The starting design was a 121-residue nanobody modelled against the Acinetobacter sulfur relay protein TusB/DsrH. Its CDR3 lay along a target strand and reached the neighbouring helices, while CDR1, CDR2 and several framework residues met a helical patch alongside. Every structure here was predicted, and every binding outcome was inferred from those models rather than measured.

Target: MNRTLYLIQSSATTTHSILAKLKQIYSPHDHVVFLGESVAILNQTDIEHFSSCYCLETEQVLLNPDLVSNLTILDYPQFADLVLQFQRCISLK

Starting design, the first parent: EVQLVESGGGVVQPGGSLRLSCAASGFTFSDSTMYWYRQAAGIERELIASIRSGGTVYYVDSVKGRFTISRDNSENTMYLQMNSLRAEDTGLYYCAANVRTRSGWYKKQYWGQGTLVTVSS

Predicted starting complex, target first:
Amino acid sequence: MNRTLYLIQSSATTTHSILAKLKQIYSPHDHVVFLGESVAILNQTDIEHFSSCYCLETEQVLLNPDLVSNLTILDYPQFADLVLQFQRCISLK
Amino acid sequence: EVQLVESGGGVVQPGGSLRLSCAASGFTFSDSTMYWYRQAAGIERELIASIRSGGTVYYVDSVKGRFTISRDNSENTMYLQMNSLRAEDTGLYYCAANVRTRSGWYKKQYWGQGTLVTVSS
Repeated sequence: MNRTLYLIQSSATTTHSILAKLKQIYSPHDHVVFLGESVAILNQTDIEHFSSCYCLETEQVLLNPDLVSNLTILDYPQFADLVLQFQRCISLK
Repeated sequence: EVQLVESGGGVVQPGGSLRLSCAASGFTFSDSTMYWYRQAAGIERELIASIRSGGTVYYVDSVKGRFTISRDNSENTMYLQMNSLRAEDTGLYYCAANVRTRSGWYKKQYWGQGTLVTVSS
């Protein structure tokens, strides 16, 4: 298993630069969870290169509705289960 | 099969009221977060209100104080009471639901076909 779970916890102003850097190291088997302020600024271009993207249901009100089909929605127990599937999780702030 | 059917749309004058309904079937309604979205001609679809399974509500600023979302878990139905309607409220109103997948690992959002609301003098 050579896959990483990335937790995008960056501010609204830094998220785009963090995603640009993530695209440089991203593997198609990696998963990406958007959390907090990062959810509010996402557009199609930001996420189109990632194969497995997630958003918490409690934060879905921040998400552009047109992107919902591009993301998998998790409640807190499901998020915990996702984290347990990965031996390597990296928070990007 | 997940089904969401909106009703209650129509033509109303500014300042008027409408009550929208979303009848749900094919999933455990009481466990699902429900949403109202709207889409006016030439504009991206926008979230206007949501209600969680426990009853916690959210509204966008443009409808806060005028619209009330509610749910009746015994009837598998969500409602949107729309008061003090304005011309900018004109659009196609969609019901949506977050439904737990068969595996239980994730949720997927399902959408209804929409009900048209026209606010015209």

## Round 1: p.Ser50Ile/p.Asn98Thr

In the binder, CDR2 Ser50 grazed target Val61, while CDR3 Asn98 hydrogen-bonded to target Glu57 and Gln60. With isoleucine and threonine in their places, predicted binding was greatly reduced. The variant could not be placed reliably, and this round alone could not apportion the blame.

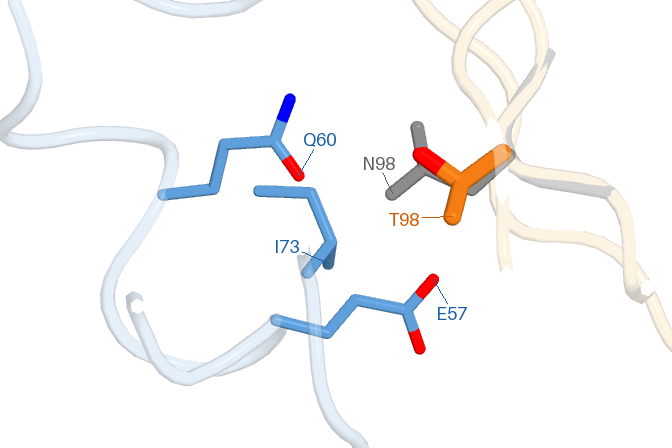
The p.Asn98Thr mutation on the parent's pose, with the old side chain gray, the new one orange, and target Glu57, Gln60 and Ile73 blue. Each close-up shows one of several predicted models, with close polar atoms joined by dashes; the discussion ignores those that don't recur across predictions.

## Round 2: p.Lys107Val

CDR3 Lys107 formed salt bridges with target Glu57 and Asp75, and both packed against Ile73 and paired with its backbone. The valine variant was predicted to bind far more weakly. Its position was uncertain, probably because a short, neutral side chain could not engage either carboxylate.

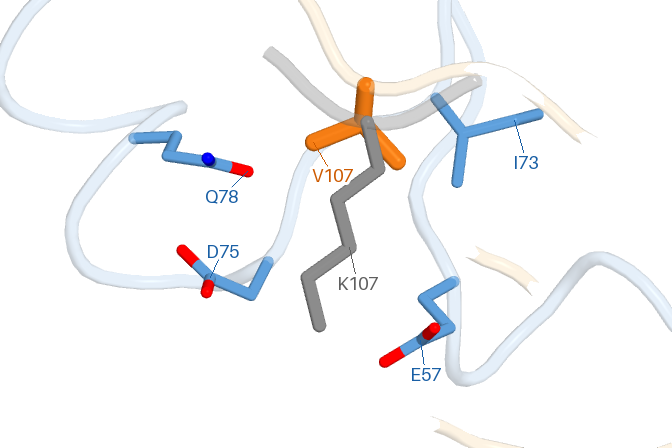
The p.Lys107Val mutation on the parent's pose, with target Glu57, Ile73, Asp75 and Gln78.

## Round 3: p.Asn98Ser

Binder Asn98, the partner of target Glu57 and Gln60, became serine. Predicted binding fell sharply, and no dependable arrangement emerged. Serine's shorter reach probably could not reproduce the amide's hydrogen bonds.

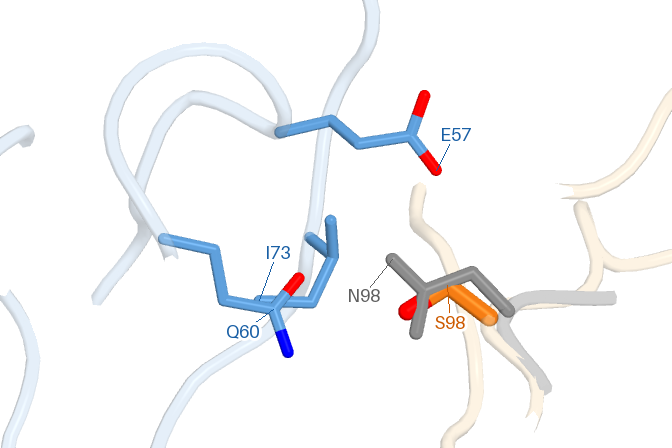
The p.Asn98Ser mutation on the parent's pose, with target Glu57, Gln60 and Ile73.

## Round 4: p.Gln109Met

Methionine replaced CDR3 Gln109, which rested against target Val68. The result was much weaker predicted binding, with no reliable placement. Methionine usually suits a valine neighbour, so that contact did not explain the loss.

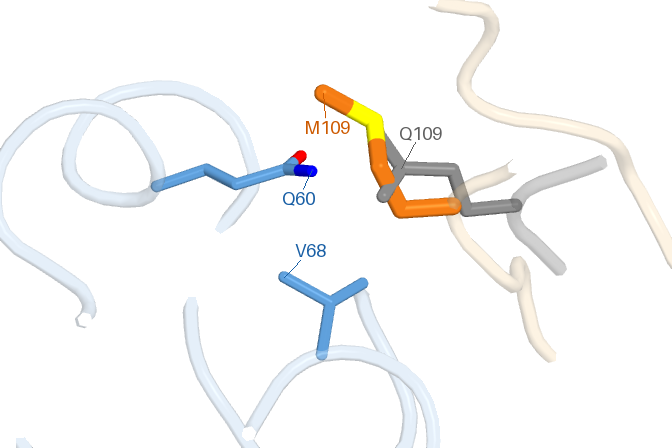
The p.Gln109Met site with target Gln60 and Val68.

## Round 5: p.Tyr106Gly

CDR3 Tyr106 lay against target Tyr54, Thr72 and Leu74 and made a backbone hydrogen bond to Gln78. Changing it to glycine greatly improved predicted binding, and this variant became the parent.

Gly106 only brushed the target. Elsewhere, binder Trp105 gained packing against target Leu82, and binder Lys108 bonded to the backbone of target Leu71, although binder Gly104 lost its bond to target Gln78. Less bulk or more backbone freedom may have let the loop settle better.

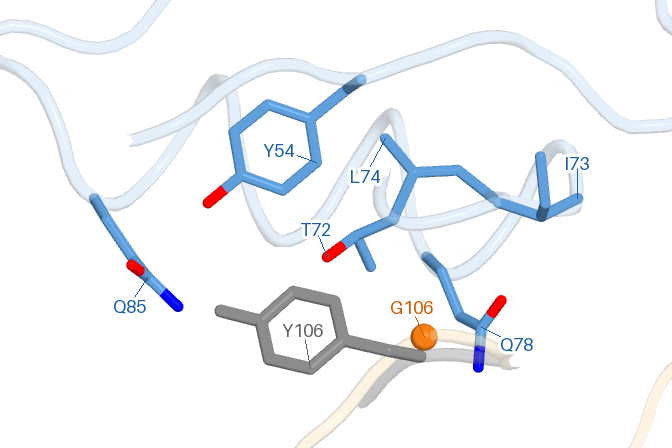
The p.Tyr106Gly site with target Tyr54, Thr72, Leu74 and Gln78.

## Round 6: p.Lys108Gln

CDR3 Lys108, hydrogen-bonded to the backbone of target Leu71, became glutamine. Predicted binding was reduced. Gln108 kept no consistent contact, perhaps because it was too short to reach that carbonyl.

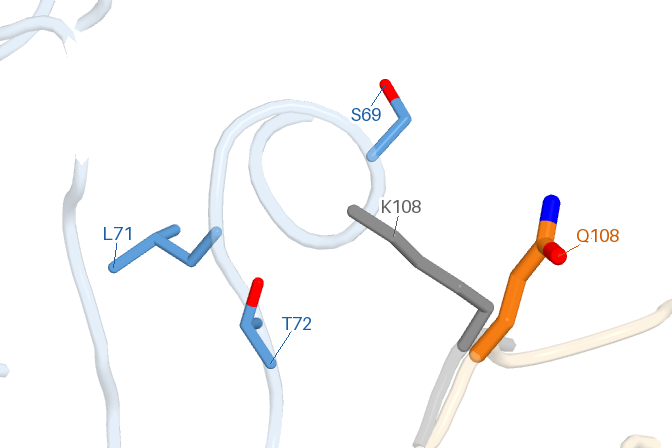
The p.Lys108Gln site with target Ser69, Leu71 and Thr72.

## Round 7: p.Tyr58Glu

CDR2 Tyr58 packed against target Val61. With glutamate there, the nanobody was predicted to bind much more weakly. Glu58 found no steady partner, suggesting that a carboxylate was a poor substitute for a ring beside this hydrophobic residue.

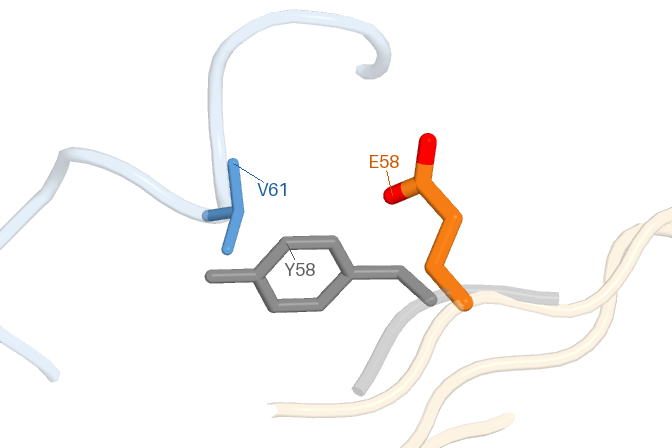
The p.Tyr58Glu site with target Val61.

## Round 8: p.Lys107Arg/p.Lys108Ile

Binder Lys107 bridged target Glu57 and Asp75, while binder Lys108 held the backbone of target Leu71. Substituting arginine and isoleucine greatly reduced predicted binding. The model gave no trustworthy placement, and either mutation could have disturbed the loop's hold on the strand.

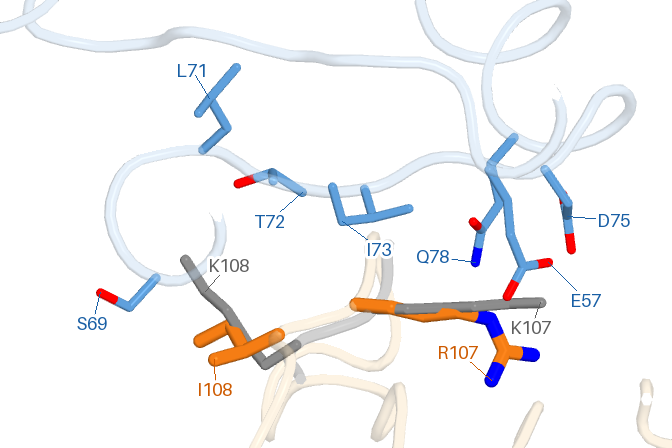
The p.Lys107Arg/p.Lys108Ile sites with target Glu57, Leu71, Ile73 and Asp75.

## Round 9: p.Lys107Arg

Arginine alone replaced binder Lys107, keeping a positive charge at the position that met target Glu57 and Asp75. Predicted binding was far weaker. Arg107 retained the backbone bond to target Ile73 but lost the packing and salt bridges, and binder Arg52 paired with target Glu57 instead. The site apparently required lysine's slender shape as well as its charge.

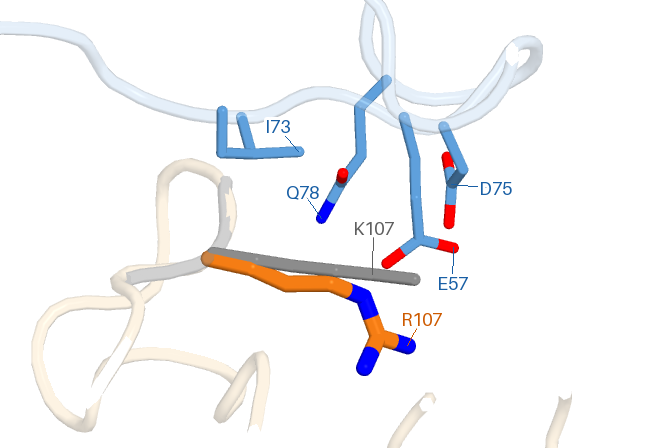
The p.Lys107Arg site with target Glu57, Ile73, Asp75 and Gln78.

## Round 10: p.Thr33Tyr/p.Lys107Arg

Both mutated residues contacted target Glu57, CDR1 Thr33 by a hydrogen bond and CDR3 Lys107 by a salt bridge. Predicted binding dropped steeply, leaving the pose uncertain. Since arginine had been damaging by itself, the tyrosine's effect remained unknown.

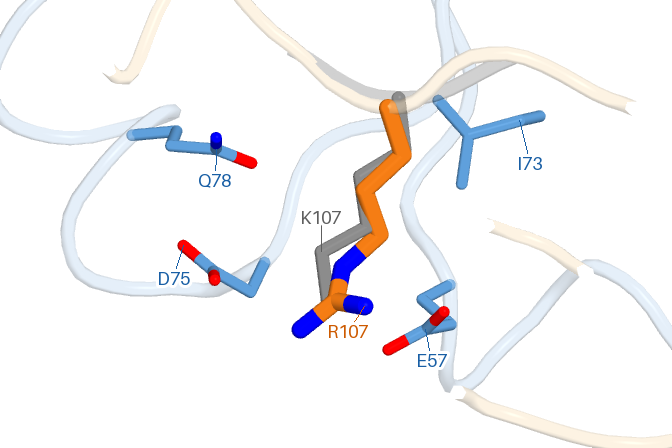
The p.Lys107Arg mutation on the parent's pose, with target Glu57, Ile73, Asp75 and Gln78.

## Round 11: p.Trp105Tyr

Tyrosine replaced CDR3 Trp105, which leaned on target Leu74, Gln78 and Leu82. Predicted binding was essentially unchanged, so the parent stayed. Tyr105 kept those contacts, added target Asp81, and hydrogen-bonded to the backbones of Gln78 and Leu82. The new bonds may only have offset the cost of displacing water.

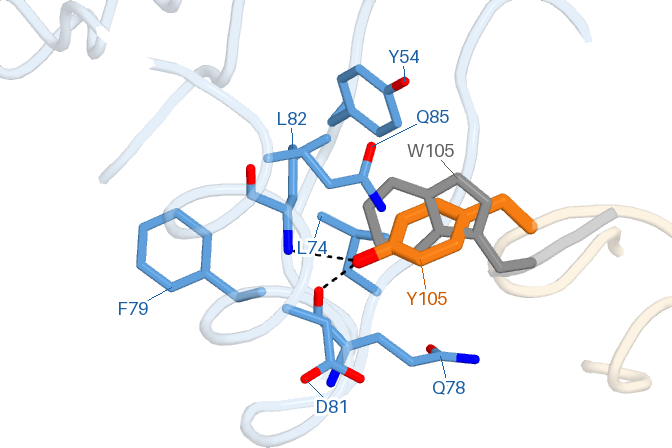
The p.Trp105Tyr site with target Leu74, Gln78, Asp81 and Leu82.

## Round 12: p.Gly106Leu

Binder Gly106 lightly touched target Thr72, Ile73, Leu74 and Gln78. Leucine there greatly reduced predicted binding and left no well-defined pose. As with the original tyrosine, a side chain probably crowded or constrained the loop.

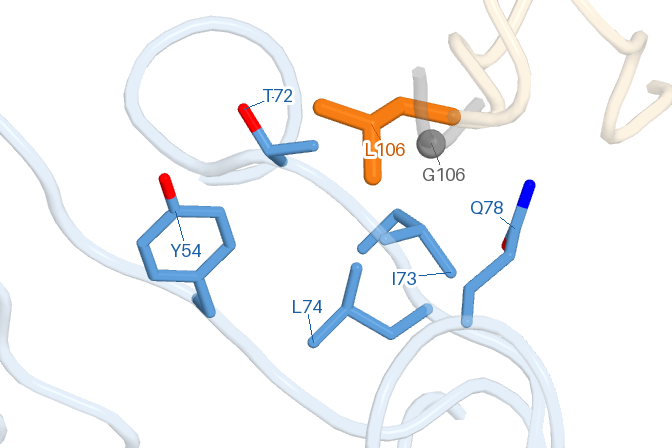
The p.Gly106Leu site with target Tyr54, Thr72, Ile73, Leu74 and Gln78.

## Round 13: p.Tyr35Ser

CDR1 Tyr35 both packed against and hydrogen-bonded to target Gln60. The serine variant was predicted to bind more weakly. Ser35 made no lasting contact, and a new bond from binder Gln109 to target Gln60 apparently could not make up for the tyrosine.

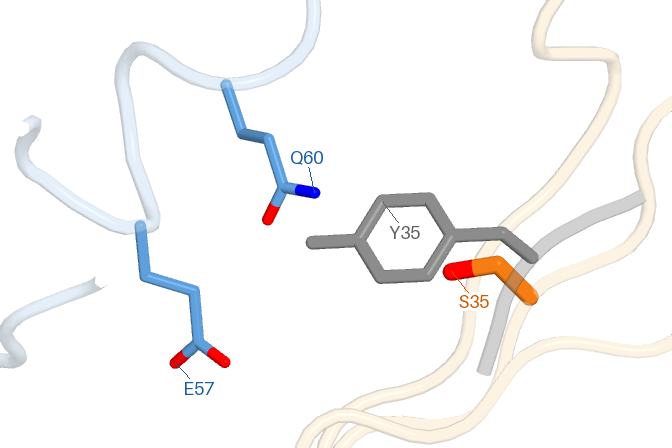
The p.Tyr35Ser site with target Glu57 and Gln60.

## Round 14: p.Asn98Thr

Binder Asn98, still bonded to target Glu57 and Gln60, became threonine with no accompanying mutation. Predicted binding was greatly reduced, and the complex could not be modelled confidently. Together with the serine result, this suggested that a hydroxyl could not stand in for the amide.

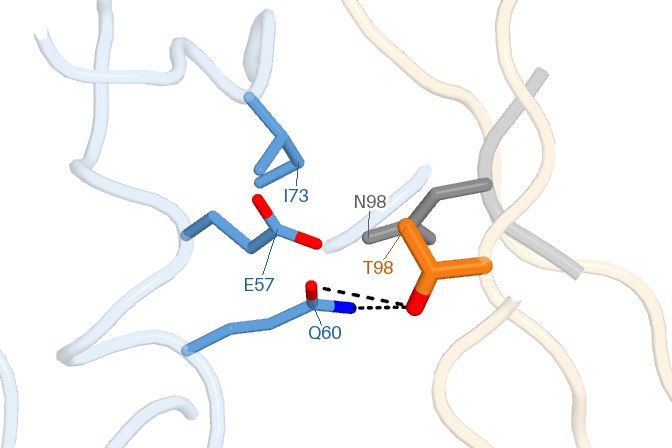
The p.Asn98Thr site with target Glu57, Gln60 and Ile73.

## Round 15: p.Gly106Thr

Threonine replaced binder Gly106, which skimmed the target strand from Thr72 to Leu74. Far weaker predicted binding followed, without a credible pose. Aromatic, aliphatic and small polar residues had all fared worse than glycine, pointing to space or backbone shape as the likely constraint.

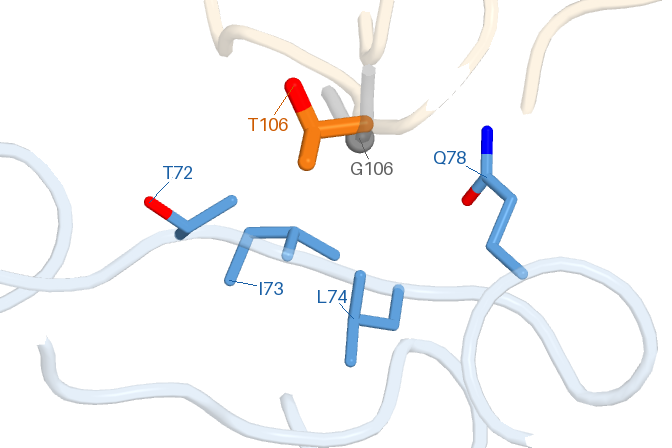
The p.Gly106Thr site with target Thr72, Ile73, Leu74 and Gln78.

## Round 16: p.Ser50Thr/p.Arg100Asp

CDR2 Ser50 grazed target Val61, and CDR3 Arg100 formed a salt bridge with target Asp75. With threonine and aspartate installed, the variant was predicted to bind more tightly and became the parent.

Thr50 still only grazed the valine. Asp100 hydrogen-bonded to target Gln78, despite lying near the like-charged Asp75. Binder Lys107 gained packing against target Gln78 and lost its salt bridge to Glu57. Closer engagement of Gln78 may have outweighed the electrostatic costs, but neither mutation was tested alone.

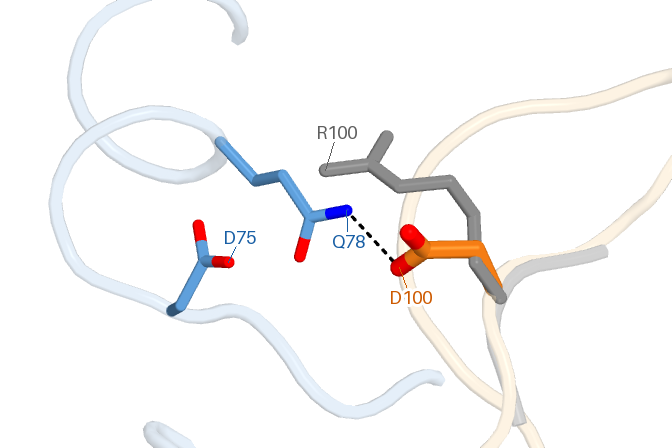
The p.Arg100Asp site with target Asp75 and Gln78.

## Round 17: p.Trp105Lys

Binder Trp105, now resting on target Leu74 and Leu82, became lysine. Predicted binding improved, and the mutation was kept. Lys105 made only glancing contact with target Thr72, Leu74, Gln78 and Gln85, while binder Gly104 regained its backbone bond to Gln78. The lysine's own contacts did not explain the gain, which may have come from a better-seated loop.

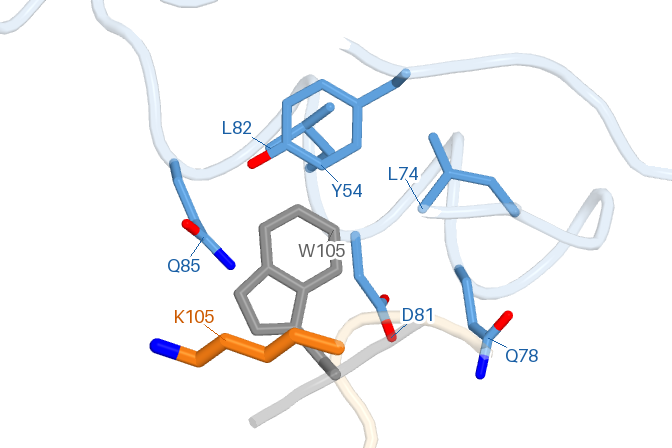
The p.Trp105Lys site with target Leu74, Gln78, Leu82 and Gln85.

## The resulting design

The best design carried p.Ser50Thr/p.Arg100Asp/p.Trp105Lys/p.Tyr106Gly. It was predicted to bind far more tightly than the start, with a confidently modelled interface.

Final sequence: EVQLVESGGGVVQPGGSLRLSCAASGFTFSDSTMYWYRQAAGIERELIATIRSGGTVYYVDSVKGRFTISRDNSENTMYLQMNSLRAEDTGLYYCAANVDTRSGKGKKQYWGQGTLVTVSS

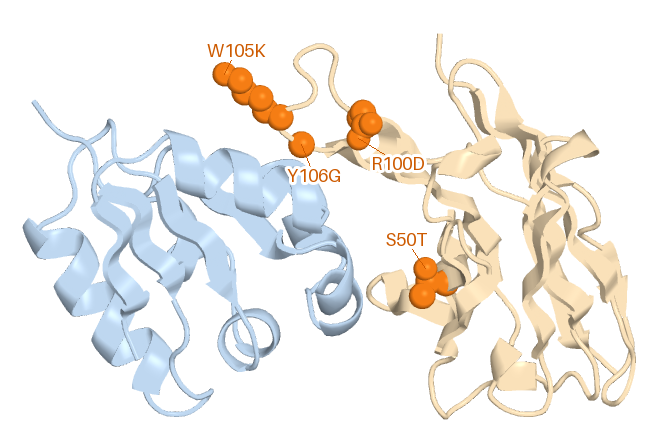
The final complex, with the target pale blue, the binder pale orange and side chains that differ from the start as orange spheres.

The predictions favored a binder with closely fitted polar anchors: the Asn98 amide against target Glu57 and Gln60, and Lys107 against target Asp75 and the Ile73 backbone. Around these, they favored binder Tyr35 on target Gln60, binder Tyr58 on target Val61, and keeping the binder's Lys108 and Gln109.

Within CDR3, they preferred glycine at 106 and lysine over tryptophan at 105, with Asp100 supported only alongside CDR2 Thr50. They disfavored small hydroxyl residues at 98, valine or even arginine at 107, serine at 35, glutamate at 58, and every side chain tried at 106. Leaving the loop room to lie along the target strand appeared to matter more than adding side-chain contacts.